Side-chain replacements in a minibinder against a HicA family toxin

Target, a bacterial HicA family toxin from a type II toxin-antitoxin system: MKRRDLISKLEEMGCIFVRHGGKHDWYQNPITKISQAVPRHREINKQLAKHIINPLLLLRGDYNP

Starting design, an 83-residue minibinder: MNKKKIIRYIKQALKIIKKYPEYEDEYYAISDVLEYIEKGEADEDIYQYAIDLLEDFVEEVDMDDSDRREFEKILRKAKKALA

Computed backbone of the complex, before any changes:
């Protein structure tokens, strides 16, 4: 998948950019404080994209009364 | 690539990373991908991702000289095992 589409997905989930790394940019779920590193490649392997997304899933029900 | 060696080297690297508690995000992200690898479903790009995280750590973190030298040896061996 395109890196820009992965980033858009993370942002739709409520994740925020926190810092640049060497080969990766770090994104965080601001509620759980879980962080993941996103590679700077234009194309991201689909299995890797799922691995990055899954720990960052926001529990919307817990915060939407 | 040699999956068993890569797993062993990631574990060795995590022991060093744990000595630097201000880098908890890196520790947990690397531990998380290692757990995924250990389930036996990871493709080669997941192994490369894990090794790239180790490379970023050694480049970003001001480690003690002895830790840095040991980490660099581990990283070199992990890169070789991936090839």
């Amino acid at each position: 998948m395109k890196r820009r589409d992965l980033i858009s997905k993370l942002e739709e989930m409520g994740c925020i950019f926190v810092r640049h790394g060497g080969k990766h940019d770090w994104y965080q779920n601001p509620i759980t404080k879980i962080s993941q590193a996103v590679p700077r490649h234009r194309e991201i392997n689909k299995q890797l994209a799922k691995h990055i997304i899954n720990p960052l899933l926001l529990l919307r029900g817990d915060y939407n009364p | 690539m040699n999956k068993k060696k890569i797993i062993r080297y990631i574990k060795q690297a995590l022991k060093i990373i744990k000595k630097y508690p201000e880098y908890e995000d890196e520790y947990y992200a690397i531990s998380d991908v290692l757990e995924y690898i250990e389930k036996g479903e990871a493709d080669e790009d997941i192994y490369q991702y894990a090794i790239d995280l180790l490379e970023d750590f050694v480049e970003e973190v001001d480690m003690d000289d002895s830790d840095r030298r040991e980490f660099e040896k581990i990283l070199r061996k992990a890169k070789k095992a991936l090839a």

Every structure and binding outcome described here was predicted by computation, and none was measured.

The site spanned a helical patch of the target (Gln47, Leu48, His51 and Ile52, with Asn45 just before it), a strand surface (Arg19, His24, Trp26 and Ser35 to Pro39) and a loop (Gly21 to Lys23). The binder met it with helices 2 and 3 and the loop between them. Each variant was made from the best design so far, the current lead, and compared with it.

The first variant was D25A. Binder Asp25, in helix 2, had rested against target Ser35 and hydrogen-bonded to it. The D25A form was predicted to perform on a par with the starting design, which stayed the lead. Alanine only grazed target Trp26 and Ser35, and binder Tyr49 lost its packing against target Ala37. The hydrogen bond probably contributed little.

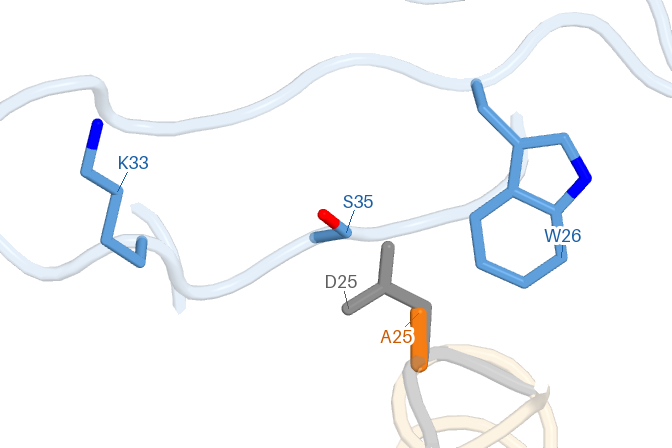
D25A, with the old side chain in gray, the new one in orange, and target Trp26, Lys33 and Ser35 in blue. Throughout, dashed lines are the polar contacts of just the one model drawn; the text goes by what most predictions agree on, which may be fewer bonds.

Next came Y36M+A42M+Y49F+E55R. Binder Tyr36 had contacted target Gln47 and His51, Ala42 had brushed target Gln47, and Glu55 had formed a salt bridge with target Lys23. Binder Tyr49, in helix 3, had lain among target His24, Ala37, Pro39, Leu48 and Ile52, hydrogen-bonding to the Ala37 backbone. Predicted affinity was severely compromised, and no reliable binding arrangement emerged. Phenylalanine lacks the hydroxyl for that backbone bond, a plausible cause, though the other replacements could have contributed.

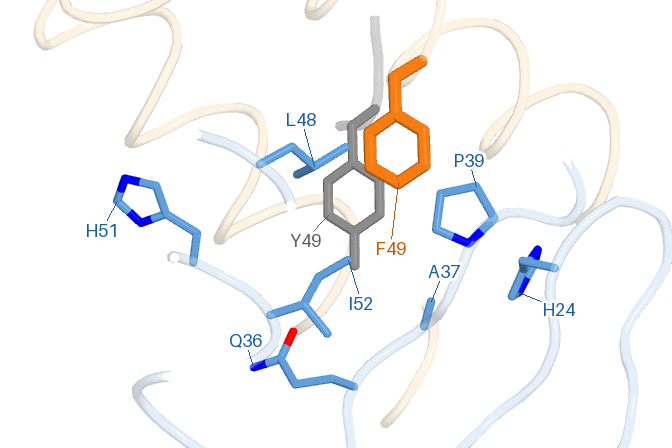
Y49F among target His24, Ala37, Pro39, Leu48 and Ile52.

In Y28N+V33A+Y36F+D43S, three replacements fell in helix 2, where Tyr28 had made no steady contact, Val33 had touched target His51, and Tyr36 had touched target His51 and hydrogen-bonded to Gln47. In the binder's loop, Asp43 had bonded to target Asn45 and, by a backbone bond, to Gln47. Compared with the current lead, modelled binding was stronger, and all four replacements were carried forward.

Ser43 kept the backbone bond and traded target Asn45 for a further hydrogen bond to Gln47. Phe36 still lay against target Gln47, Ala33 scarcely reached target His51, and Asn28 stayed out of contact. Binder Ile46 gained contact with target His51. A better fit around the target helix may explain the gain, but no single replacement could be credited.

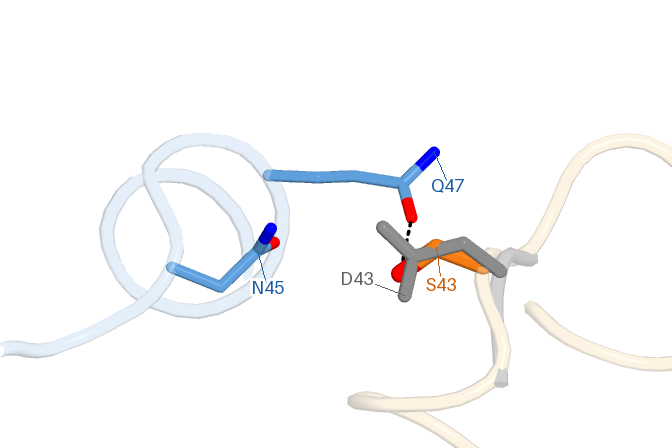
D43S beside target Asn45 and Gln47.

D45L replaced a helix 3 aspartate that had touched and hydrogen-bonded to target Asn45. It seemed to hurt predicted binding badly. Leucine still touched Asn45 but could not bond to it. Binder Glu41 and Ser43 lost their backbone bonds to target Gln47, and binder Phe36 shifted from Gln47 to target His51. The aspartate's polar contact probably helped hold the neighbouring loop in register.

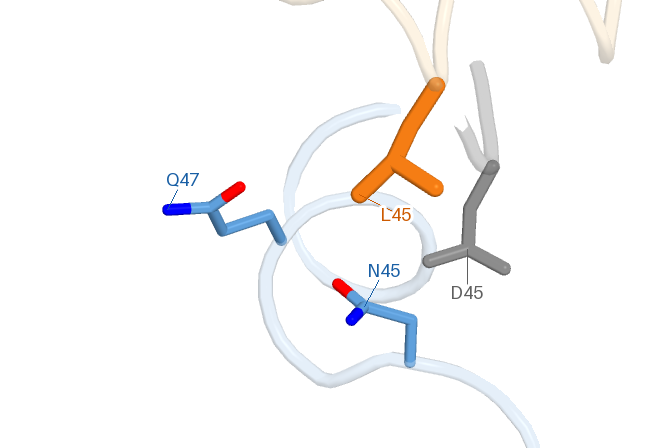
D45L beside target Asn45 and Gln47.

S31K changed a helix 2 serine that had no steady contact with the target. Carrying it, the modelled complex appeared as stable as that of the current lead, which was retained. Lysine found no partner either, so the position probably lay outside the interface.

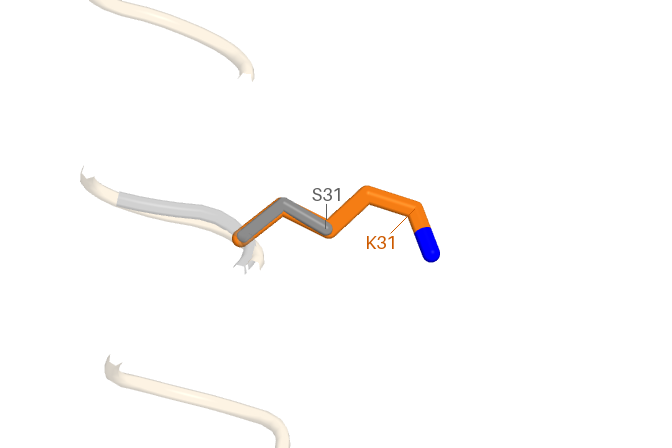
S31K, with no target residue near enough to be drawn.

In D25L+A29N+D52W+L53V, binder Asp25 had contacted target Trp26 and Ser35, and Ala29 had sat against the same tryptophan. In helix 3, Asp52 had paired with target Lys23 and Leu53 had touched target His24. This form was predicted to perform far worse than the current lead and could not be placed on the target with confidence. Crowding near Trp26 and loss of the salt bridge were both possible reasons.

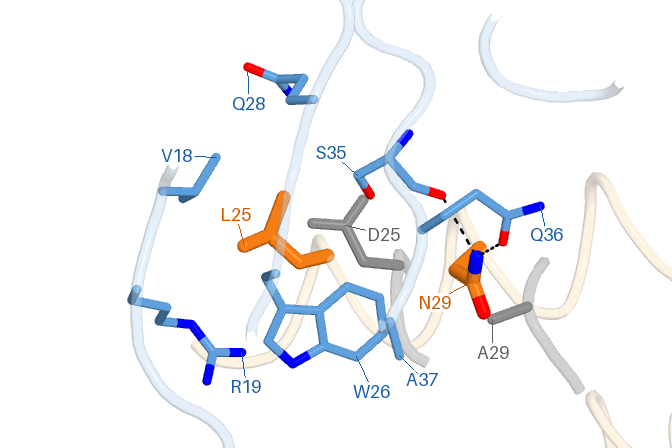
D25L and A29N near target Trp26, Ser35, Gln36 and Ala37.

F36Y+I46R+E55F+E60L followed. Binder Phe36 had touched target Gln47, and Ile46 had nestled against target Gln47, Leu48 and His51. Binder Glu55 had paired with target Lys23, while Glu60 had touched target Gly21 and bonded to the Gly22 backbone. Computed affinity was heavily compromised, with no dependable pose. Placing a long, charged arginine against a largely nonpolar patch was a likely cost, as was removing two acids that faced the target's loop.

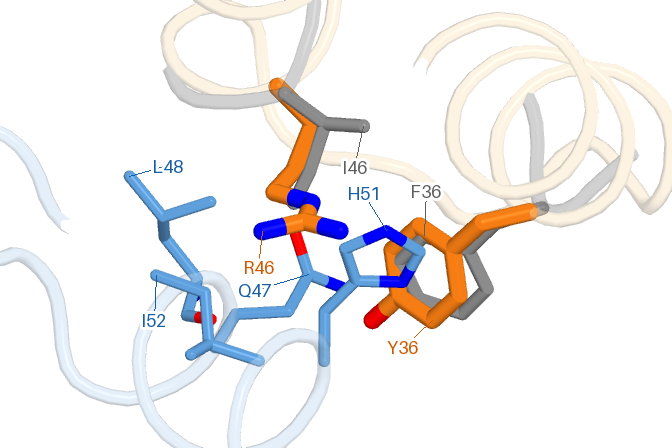
I46R and F36Y, laid onto the earlier design's pose, with target Gln47, Leu48, His51 and Ile52.

In A29T+A33G+A42G+D45G, binder Ala29 had rested on target Trp26, Ala33 and Ala42 had grazed target His51 and Gln47 respectively, and Asp45 had bonded to target Asn45. Predicted binding was far weaker than the current lead's. Thr29 kept the tryptophan contact and added hydrogen bonds to target Gln36 and the Ser35 backbone, but the glycines made little or no contact. Binder Ser43 lost its backbone bond to target Gln47, Ile46 drew away from that glutamine, and Tyr49 left target Ile52. Three flexible glycines may have loosened the region enough to outweigh the new bonds.

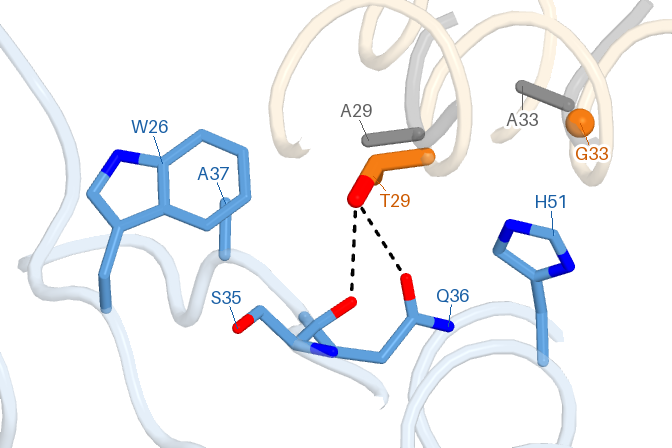
A29T and A33G with target Trp26, Ser35, Gln36 and His51.

E26D+E41Y+Y49N+L53F altered binder Glu26, which had paired with target Arg19 and touched Trp26, and Glu41, which had a backbone bond to target Gln47. It also altered Tyr49, seated between the target's strands and helix, and Leu53, beside target His24. The set seemed very harmful to predicted binding, and no trustworthy pose was found. Asparagine was probably too small for the tyrosine's space, although its effect was not isolated.

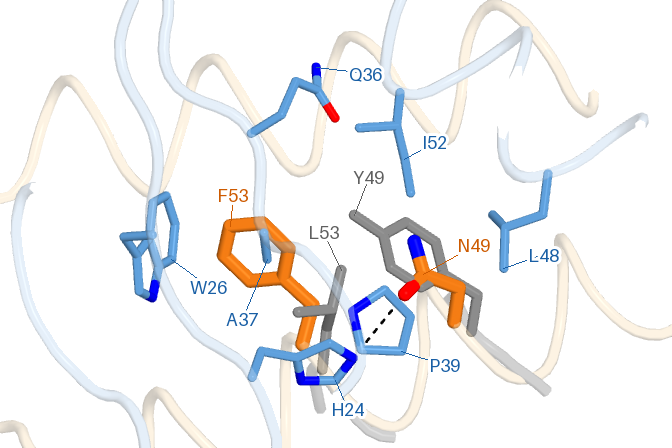
Y49N and L53F with target His24, Trp26, Ala37, Pro39 and Leu48.

In F36Y+D52G+E60D+L82H, binder Phe36 had touched target Gln47, Asp52 had paired with target Lys23, and Glu60 had met target Gly21 and Gly22. Leu82, in helix 4, had no steady contact. The modelled complex appeared much less stable than the current lead's. Asp60 preserved the loop contacts and His82 stayed clear, but Gly52 lost the salt bridge and Tyr36 moved to target His51. Binder Ile46 lost target Gln47, while Leu53 gained target Trp26. A glycine within helix 3 and the rearrangement around Gln47 may both have cost binding.

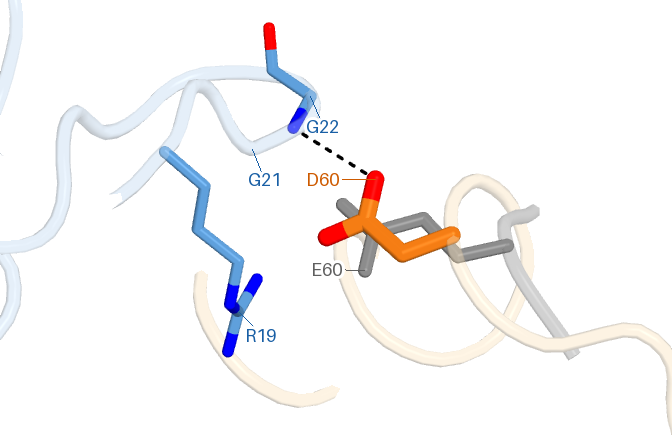
E60D near target Arg19, Gly21 and Gly22.

E26H+D45G+D56S+E60F replaced four acidic residues. Glu26 had contacted target Arg19 and Trp26, Asp45 target Asn45, and Glu60 target Gly21 and Gly22. Asp56 had lain along target Gly22 and Lys23, bonding to the Lys23 backbone and to His24. Against the target, this form was computed to perform far worse than the current lead, and its placement was uncertain. Losing so many hydrogen-bond acceptors, along with negative charge near the target's basic residues, was a likely explanation.

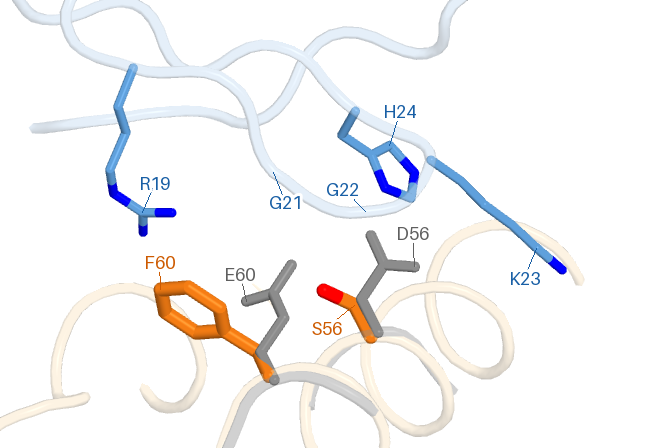
D56S and E60F, laid onto the earlier design's pose, with target Arg19 and Gly21 to His24.

F36M+S43T+I46F+Y49R changed residues facing the target helix. Phe36 and Ser43 had engaged target Gln47, Ile46 had touched target Gln47, Leu48 and His51, and Tyr49 had bridged the helix and strands. Expected affinity was greatly compromised. Phe46 kept the isoleucine's partners and Thr43 kept the backbone bond, but Met36 made only glancing contact. Arg49 bonded to target Gln36 and the Ala37 backbone, yet packed only against Leu48. This suggested that hydrogen bonds could not substitute for the ring's broad packing, though the other replacements may have shared the blame.

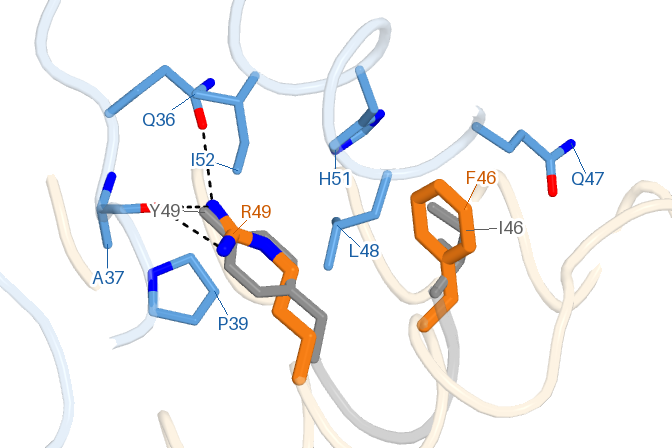
Y49R and I46F with target Gln36, Ala37, Gln47, Leu48 and His51.

In A42Q+D52H+D56L+E60M, binder Ala42 had brushed target Gln47, while Asp52, Asp56 and Glu60 had lined the target stretch from Gly21 to His24. Relative to the current lead, predicted binding was much weaker, and no convincing complex formed. Leucine and methionine side chains are poor partners for exposed backbone groups, which probably left the target's loop unsatisfied.

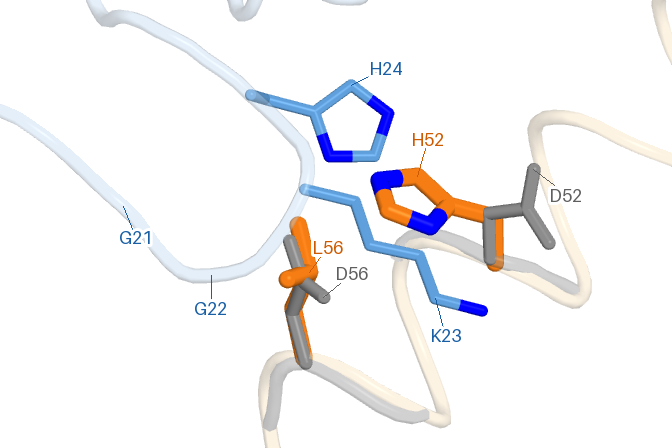
D56L and D52H, laid onto the earlier design's pose, with target Gly21, Gly22, Lys23 and His24.

I46S replaced only the helix 3 isoleucine that had rested against target Gln47, Leu48 and His51. It seemed to damage modelled binding severely. Serine hardly reached Leu48. Binder Ser43 lost a hydrogen bond to target Gln47 and Asp25 lost target Trp26, although Phe36 gained target His51. As a single replacement, this was good evidence that the position needed nonpolar bulk.

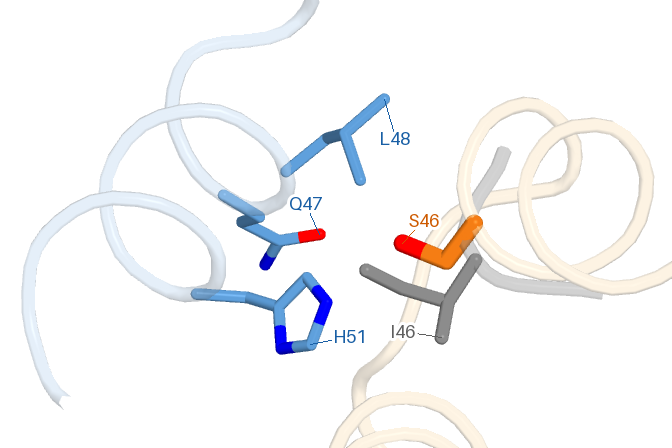
I46S facing target Gln47, Leu48 and His51.

In E26D+I37L+E41D+D52G, binder Glu26 had contacted target Arg19 and Trp26, Ile37 had no steady partner, Glu41 had a backbone bond to target Gln47, and Asp52 had paired with target Lys23. With these replacements, the predicted complex appeared less stable than the current lead's. Asp26 and Asp41 kept their predecessors' contacts, and Leu37 made none. Gly52 lost the salt bridge, and binder Ile46 lost target His51. D52G was a plausible cause, through lost charge or a weakened helix, but it was never tested alone.

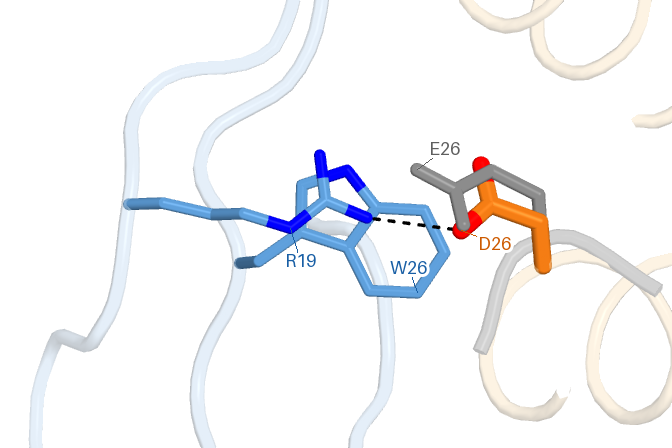
E26D beside target Arg19 and Trp26.

A29Y+I46H+Y49W+E60L came next. Binder Ala29 had met target Trp26, Ile46 the target helix, Tyr49 both helix and strands, and Glu60 target Gly21 and Gly22. This form was predicted to perform far worse than the current lead, and its binding geometry remained unresolved. The new rings may have fitted poorly, but there were no reliable contacts to explain the result.

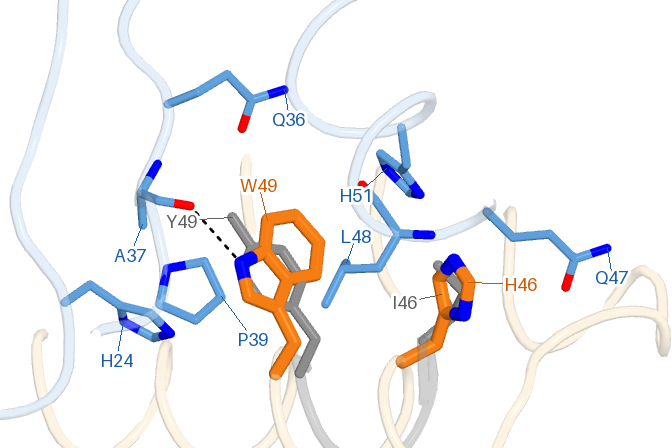
Y49W and I46H with target His24, Ala37, Pro39, Gln47, Leu48 and His51.

In A29F+D32L+F36T+E60T, binder Ala29 had touched target Trp26, Phe36 target Gln47, and Glu60 target Gly21 and Gly22. Asp32, in helix 2, had only skimmed target His51. Predicted affinity was sharply compromised. Phe29 spread over target Trp26, Gln36 and Ala37, Leu32 reached target Pro55, and Thr36 bonded to target His51. However, Thr36 did not retain the Gln47 contact, Thr60 lost the Gly22 backbone bond, and binder Asp25 no longer packed against target Ser35. These losses, or strain from the larger residue at 29, may have outweighed the gains.

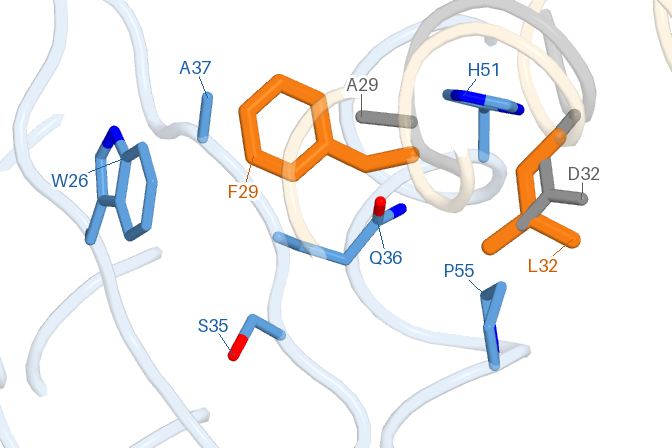
A29F and D32L with target Trp26, Gln36, Ala37, His51 and Pro55.

D32L was then tried alone. Binder Asp32 had hydrogen-bonded to target Gln36 and His51 in the starting design, but in the current lead it merely brushed His51. Computed binding was stronger than the current lead's, and the replacement was carried forward. Leu32 settled against target Pro55, with no contact changes elsewhere. Exchanging an underused charge for nonpolar contact with the proline ring probably accounted for the gain, which the accompanying replacements had masked in the previous variant.

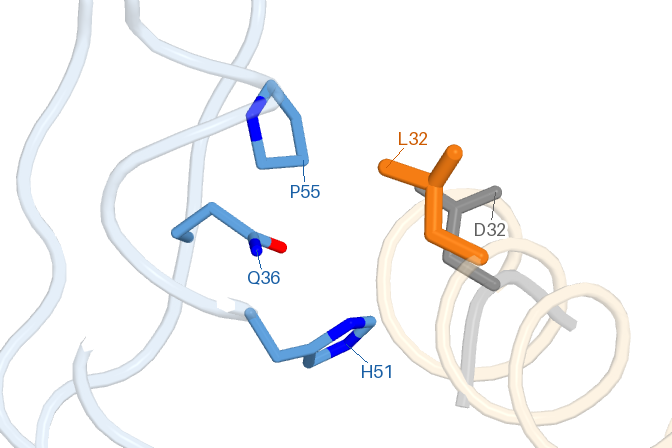
D32L near target Gln36, His51 and Pro55.

D25A was tried again on this new lead, where binder Asp25 had touched target Trp26 and Ser35 and hydrogen-bonded to the serine. It seemed not to matter for predicted binding and was not kept. Alanine made only faint contact with both residues, while binder Glu60 gained a salt bridge to target Arg19. As before, the bond to Ser35 appeared dispensable.

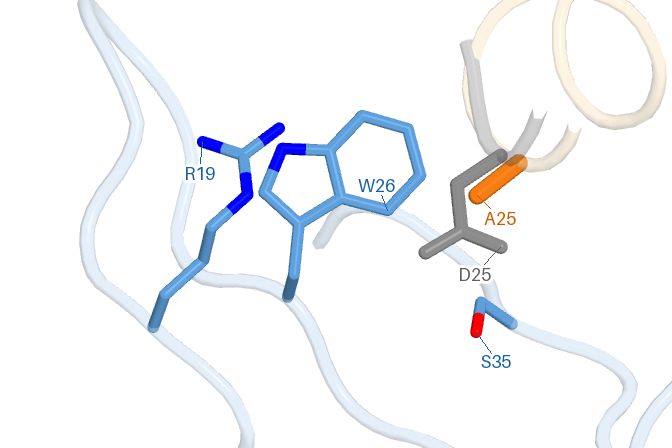
D25A with target Arg19, Trp26 and Ser35.

The best design overall carried Y28N+D32L+V33A+Y36F+D43S. It was predicted to bind far better than the starting design, with a confidently modelled interface.

Final sequence: MNKKKIIRYIKQALKIIKKYPEYEDEYNAISLALEFIEKGEASEDIYQYAIDLLEDFVEEVDMDDSDRREFEKILRKAKKALA

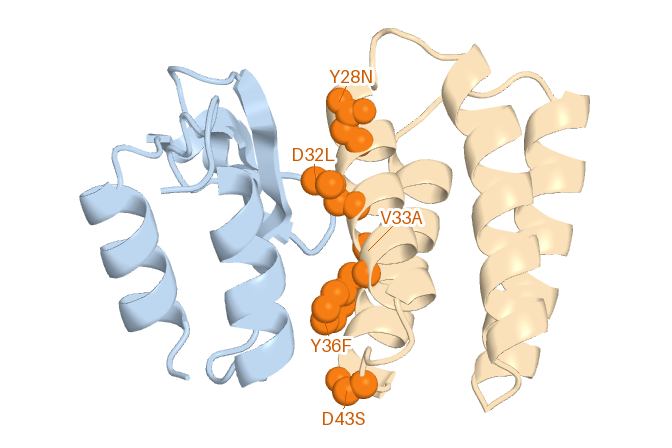
The final complex, with the target in pale blue, the binder in pale orange, and side chains that differ from the start as orange spheres.

The predictions favored a nonpolar centre on binder helix 3. Ile46 supplied bulk against target Gln47, Leu48 and His51, and Leu53 covered target His24. Tyr49 placed its ring between the target's helix and strands and bonded to the Ala37 backbone. Every variant replacing that tyrosine fared far worse, though always with other changes present. On helix 2, they favored leucine at 32 against target Pro55, in a design with a small Ala29 against target Trp26 and Phe36 against target Gln47.

Around this centre, the predictions favored polar partners: Asp45 for target Asn45, and a loop with Glu41 and Ser43 positioned to hydrogen-bond to target Gln47. Combined replacements gave less direct support for acidic side chains at binder 26, facing target Arg19, and at 56 and 60, facing target Gly21 to His24. The same held for Asp52, although its salt bridge was not among the final design's contacts. Binder positions 25 and 31 tolerated the single replacements tried. The clearest things to avoid were a small polar residue at 46 and a nonpolar one at 45. Less certainly, the predictions also disfavored glycines in the interface helices and removal of the acids that faced the target's loop.